Scientist: What is the target, and which part of it does the binder face?

Colleague: It is N-alpha-acetyltransferase 50, an enzyme that acetylates the N-termini of proteins. The binder is a 67-residue minibinder. Everything here, structures and outcomes alike, comes from computed models of the complex rather than from measurement, so whether any design really binds is unknown.

Scientist: These are the two starting sequences.

Target sequence: MCSRPINTTVNLSLRRVDCYVRIELGDVTPHNIKQLKRLNQVIFPVSYNDKFYKDVLEVGELAKLAYFNDIAVGAVCCRVDHSQNQKRLYIMTLGCLAPYRRLGIGTKMLNHVLNICEKDGTFDNIYLHVQISNESAIDFYQKFGFEIIETKKNYYKRIEPADAHVLQKSLRSPCALPSGELQKSE

Starting binder: QEPFPFFSIFFEYFDDLTDEDYKWIDQILEEFEEELKNGDLDEDDRYYLFTLITILREMRRYYRRRQ

Colleague: The site centers on a target helix bearing Lys34, Gln35, Arg38, Leu39, Gln41 and Val42. Beside it lie the loop residues Phe44 and Pro45, the strand residues Ile71 and Ala72, and a loop running from Leu97 to Arg102. It is a mix of greasy patches and positive charge. The binder covers it with two helices and the loop before them. In the starting model, binder Phe32 and Tyr48 pack against the target helix, Glu35 and Asp45 pair with its positive charges, and Ile55 and Met59 reach the 97–102 loop.

Scientist: The first step makes two substitutions in the binder, Phe11 to Trp in the loop and Ile55 to Leu in helix 2. How does it fare?

Colleague: It is inferior by the score, so the starting design remains the best design so far. Ile55 packs on the target's Pro99 and Tyr100; Leu55 packs on Leu97 and Pro99 instead. Losing the contact with Tyr100 may matter, but Ile and Leu are equally greasy and similar in size. Residue 11 has no steady contact before or after, and the two changes are not separated.

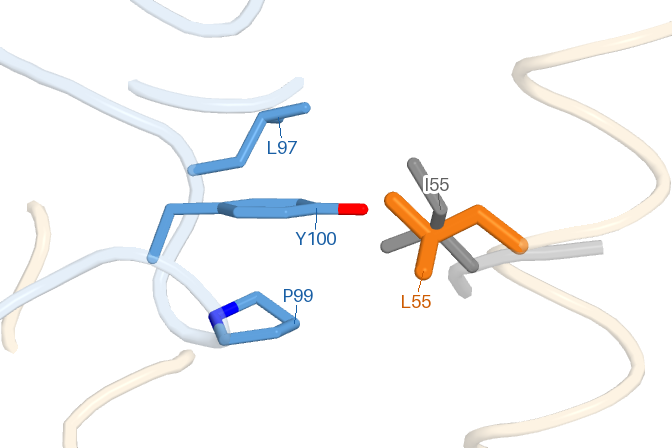
Close-up of Ile55 to Leu, with the old side chain gray, the new one orange, and the target's Leu97, Pro99 and Tyr100 blue. The close-ups each come from a single predicted structure, whose polar contacts are dashed; only those that persist from model to model count as bonds in the text.

Scientist: What about Tyr48 to His together with Arg65 to Val, both in helix 2?

Colleague: That pair is predicted to bind more weakly, and it is not kept. Tyr48 packs on the target's Gln35, Arg38, Leu39 and Ala72, and hydrogen-bonds to the backbone of Ala72. His48 keeps the hydrogen bond but packs only on Gln35 and Ala72. The smaller ring probably covers less of the helix. Asp45 also loses its salt bridge with Lys34. Residue 65 makes no steady contact in either model, though its share is untested.

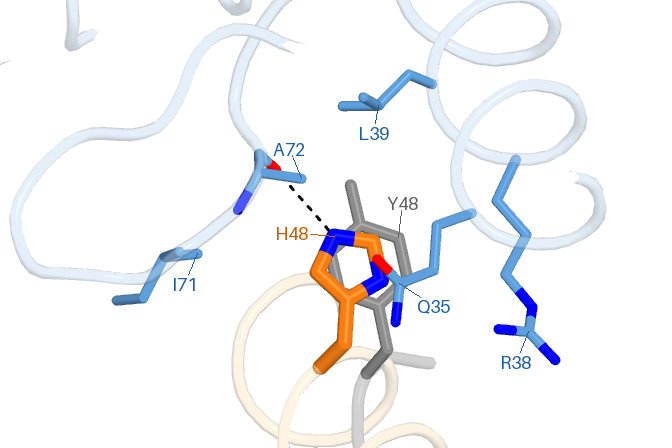
Close-up of Tyr48 to His, with the target's Gln35, Arg38, Leu39, Ile71 and Ala72 drawn.

Scientist: Next is a single substitution in helix 1, Glu20 to Gln.

Colleague: It is predicted to be harmless, with no real change, and the starting design still leads. Neither side chain has a steady contact with the target, so removing this negative charge presumably costs little.

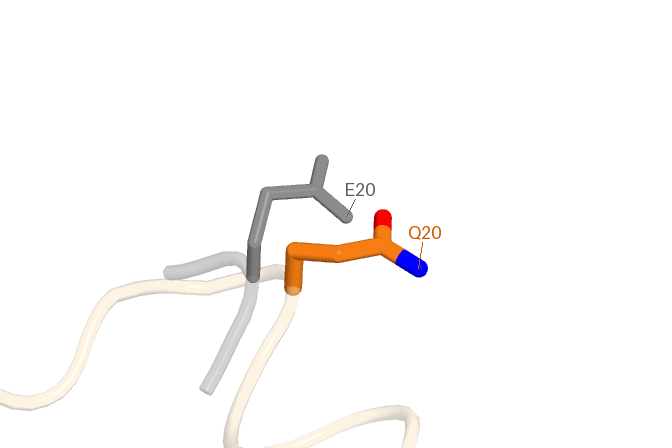
Close-up of Glu20 to Gln, where no target residue is close enough to be drawn.

Scientist: And Trp24 to His, also in helix 1?

Colleague: This one is superior by the score and becomes the best design so far. Trp24 hydrogen-bonds to the backbone of the target's Gln41 and Val42 and packs on Pro45. His24 gives up that packing but hydrogen-bonds to the backbone of Gln41, Val42 and Phe44. A smaller, more polar ring seems to suit this stretch of exposed backbone.

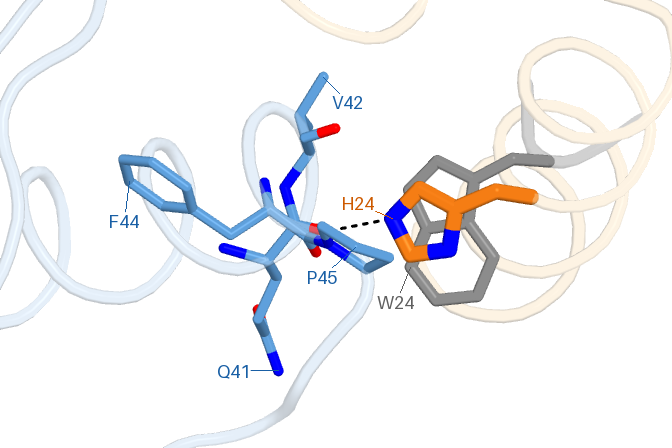
Close-up of Trp24 to His, with the target's Gln41, Val42, Phe44 and Pro45 drawn.

Scientist: With His24 in place, what does Glu20 to Gln do?

Colleague: The prediction is again level, so the His24 design stands. Gln20 now comes within marginal reach of the target's Ile159 and Glu160, where Glu20 has no steady contact. So slight a touch likely adds little.

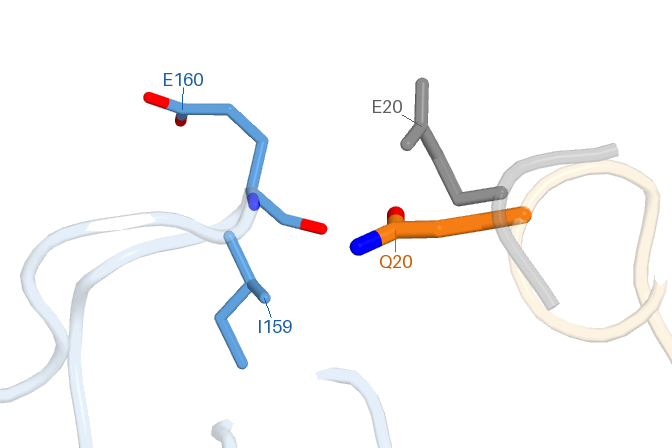
Close-up of Glu20 to Gln in the His24 design, with the target's Ile159 and Glu160 drawn.

Scientist: The following step pairs Glu35 to Gln in helix 1 with Leu49 to Phe in helix 2.

Colleague: Together they are predicted to be harmful, and neither is carried forward. In the best design so far, Glu35 forms salt bridges with the target's Lys34 and Arg38; the uncharged Gln35 keeps only a hydrogen bond to Arg38. Phe49 packs on Arg38, just as Leu49 does. Nearby, Tyr48 loses its packing on Arg38 and Ile55 its packing on Tyr100. The lost charge pairing may contribute, but the step cannot say which substitution is responsible.

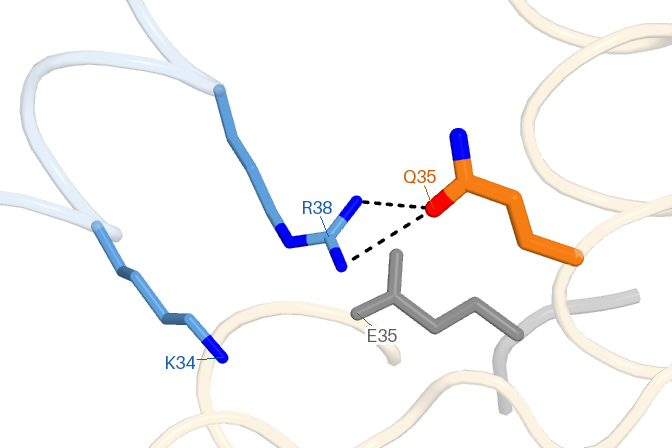
Close-up of Glu35 to Gln, with the target's Lys34 and Arg38 drawn.

Scientist: Then Asp16 to Glu, in the loop, along with Glu35 to Met?

Colleague: By the score this is about equal to the best design so far, which stays as it is. Met35 swaps the salt bridges for packing on Arg38, while Glu16 gains a salt bridge with Arg102 that Asp16 lacks. The new charge pair may offset the lost ones, but with both changes made at once that remains a guess.

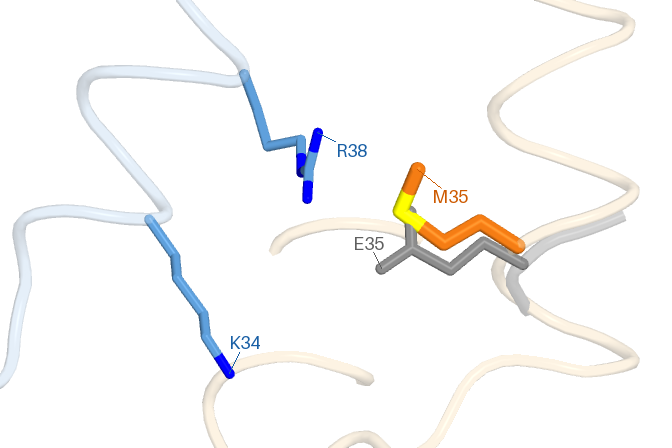
Close-up of Glu35 to Met, with the target's Lys34 and Arg38 drawn.

Scientist: How about Phe32 to Ala in helix 1, with Leu41 to Glu in the loop between the helices?

Colleague: The double change is inferior by the score and is dropped. Phe32 packs on the target's Arg38, Gln41 and Val42, whereas Ala32 has no steady contact. Glu41 does gain salt bridges with Lys34 and Arg38, where Leu41 has only marginal contact. Those new charge pairs evidently don't rescue the design, and the lost aromatic bulk is a plausible reason. Tyr13 also loses its packing on Arg102.

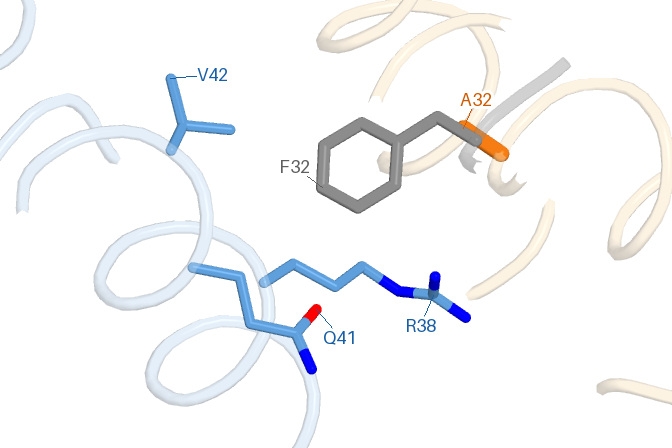
Close-up of Phe32 to Ala, with the target's Arg38, Gln41 and Val42 drawn.

Scientist: The same position changes again, now Phe32 to Leu, with Asp16 to Asn.

Colleague: Here the model predicts much weaker binding, a large drop, so Phe32 and Asp16 both stay. Leu32 packs on Arg38 alone. His24 loses its hydrogen bonds to the backbone of Gln41 and Phe44, and Tyr13 comes off Arg102. Residue 16 has no steady contact either way. Leu is greasy but smaller than Phe and not aromatic, which may be why it covers less here, though Asn16 is not ruled out as a contributor.

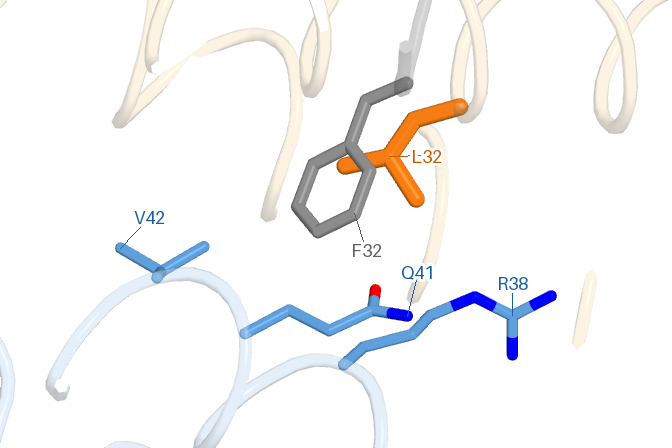
Close-up of Phe32 to Leu, with the target's Arg38, Gln41 and Val42 drawn.

Scientist: Now two substitutions near the N-terminus, Ile9 to Met in the short strand and Tyr13 to Gln in the loop.

Colleague: They come out level with the best design so far and are not adopted. Tyr13 packs on the target's Arg102. Gln13 instead packs on Pro99 and Arg101 and hydrogen-bonds to the backbone of Tyr100 and Arg101. The polar contacts may simply replace what the aromatic ring provides. Residue 9 has no steady contact before or after.

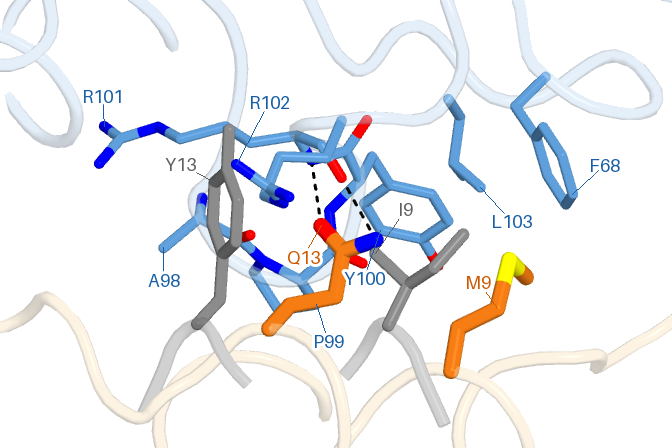
Close-up of Tyr13 to Gln and Ile9 to Met, with target residues including Pro99, Tyr100, Arg101 and Arg102 drawn.

Scientist: What does Glu35 to Asp do on its own?

Colleague: It is predicted to be harmless, and Glu35 is retained. Asp35 keeps the salt bridge with Arg38 and packs on it, but loses the one with Lys34. The negative charge is preserved, which may be enough at this spot.

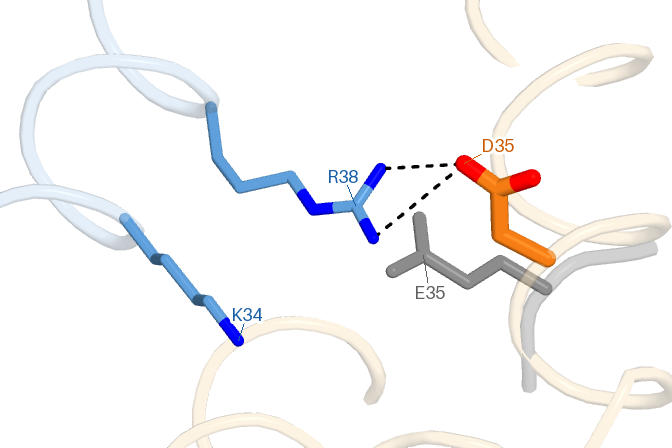
Close-up of Glu35 to Asp, with the target's Lys34 and Arg38 drawn.

Scientist: And Pro3 to Phe with Gly39 to Pro, both in loops?

Colleague: No meaningful difference is predicted, so the best design so far is unchanged. Neither position has a steady contact with the target before or after, which fits the flat result.

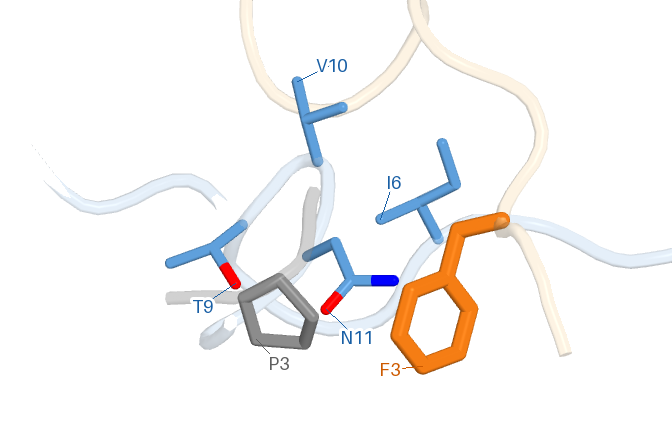
Close-up of Pro3 to Phe, with the old binder laid onto the new pose and the target's Ile6, Thr9, Val10 and Asn11 drawn.

Scientist: Next, Phe4 to Pro, in the N-terminal loop.

Colleague: This is another tie by the score, and Phe4 remains. Neither residue steadily touches the target, so the interface has little reason to respond.

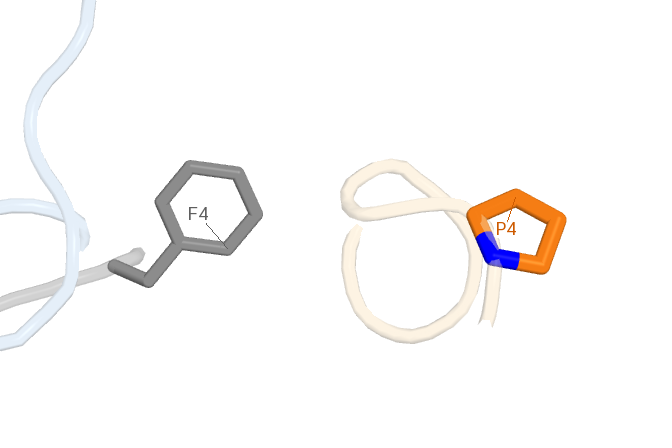
Close-up of Phe4 to Pro, with the old binder laid onto the new pose and no target residue close enough to be drawn.

Scientist: What if Ile9 to Met is made alone?

Colleague: Predicted binding is about the same, and Ile9 stays. Met9 does pack on the target's Phe44 and Pro45, where Ile9 has no steady contact. The extra greasy contact brings no predicted gain, and the contacts don't explain why.

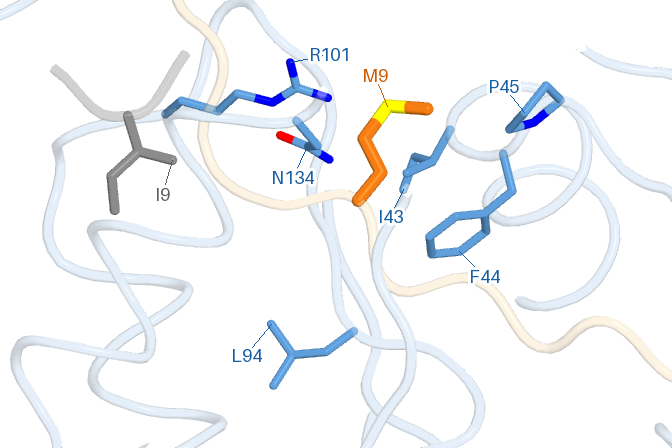
Close-up of Ile9 to Met, with the old binder laid onto the new pose and target residues including Phe44 and Pro45 drawn.

Scientist: Phe7 to Ile, in the same short strand?

Colleague: It is predicted to be neither helpful nor harmful, and is set aside. Phe7 lacks steady contact, and Ile7 only grazes the target's Tyr100, probably too lightly to count.

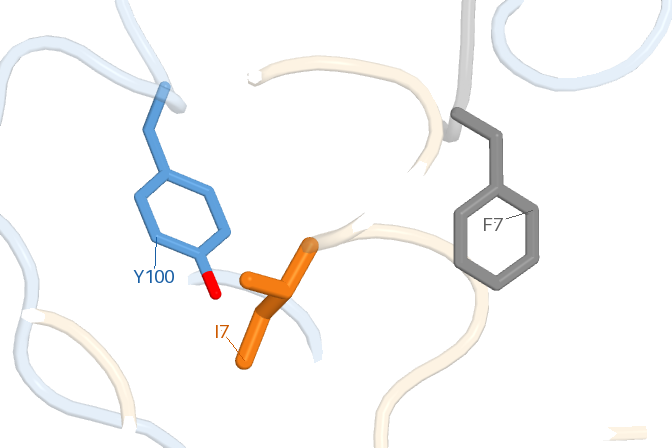
Close-up of Phe7 to Ile, with the old binder laid onto the new pose and the target's Tyr100 drawn.

Scientist: And Phe10 to Leu, just after that strand?

Colleague: The score barely distinguishes it from the best design so far, which is kept. Leu10 packs on the target's Ile43 and Phe44, where Phe10 has no steady contact, and neighboring Ile9 gains packing on Leu94 and Tyr141. Why these added contacts yield no advantage is unclear.

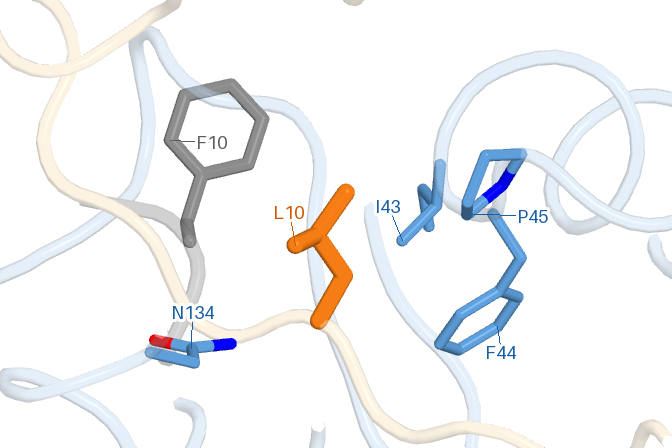
Close-up of Phe10 to Leu, with the old binder laid onto the new pose and the target's Ile43, Phe44, Pro45 and Asn134 drawn.

Scientist: The next step combines Tyr13 to Gln with Phe14 to Leu, side by side in the loop.

Colleague: This pair is predicted to bind more tightly, and it replaces the best design so far. Gln13 packs on the target's Arg102, as Tyr13 does. Leu14 packs on Ala98 and Pro99, where Phe14 has no steady contact in the His24 design. A smaller greasy side chain may fit this loop better. Gln13 is level when paired with Met9, which points toward Leu14, but Leu14 is never tested alone.

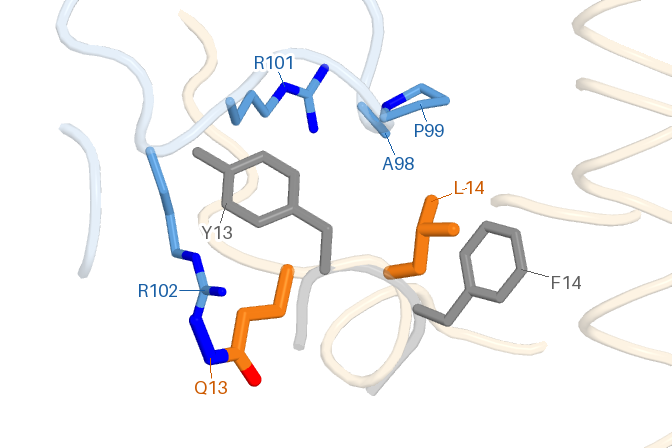
Close-up of Tyr13 to Gln and Phe14 to Leu, with the target's Ala98, Pro99, Arg101 and Arg102 drawn.

Scientist: So which design finishes on top?

Colleague: That last one, carrying Gln13, Leu14 and His24. It is far superior to the starting design by the score, and its interface is modelled with confidence.

Final binder: QEPFPFFSIFFEQLDDLTDEDYKHIDQILEEFEEELKNGDLDEDDRYYLFTLITILREMRRYYRRRQ

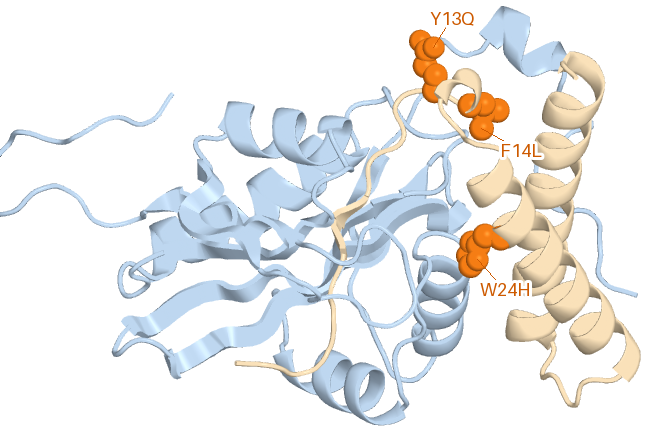
The whole final complex, with the target pale blue, the binder pale orange, and the side chains that differ from the start shown as orange spheres.

Scientist: What does this target want from a binder?

Colleague: The predictions favor a large aromatic at 32, against Arg38, Gln41 and Val42; both smaller replacements do worse, though each arrives with a second change. They also favor Tyr at 48, which covers the target helix and hydrogen-bonds to the backbone of Ala72, with the same caveat about its partner. At 24, a compact polar ring that hydrogen-bonds to the backbone of Gln41, Val42 and Phe44 is the clearest gain, since it is tested alone.

Near Lys34 and Arg38, negative charge suits the site. Asp45 supplies it in the final model and is never varied. At 35, Asp serves about as well as Glu, and even Met holds level alongside Glu16, so that position looks tolerant. Against the 97–102 loop, modest greasy side chains look suitable: Leu14, probably, and Ile55, whose change to Leu comes with a poorer result but also with Trp11.

What to avoid is shrinking the aromatics at 32 and 48, or counting on new salt bridges to make up for lost packing. Nor does every added contact pay, as Met9 and Leu10 show. Positions 3, 4, 7 and 20 appear free to vary, at least for the substitutions tried.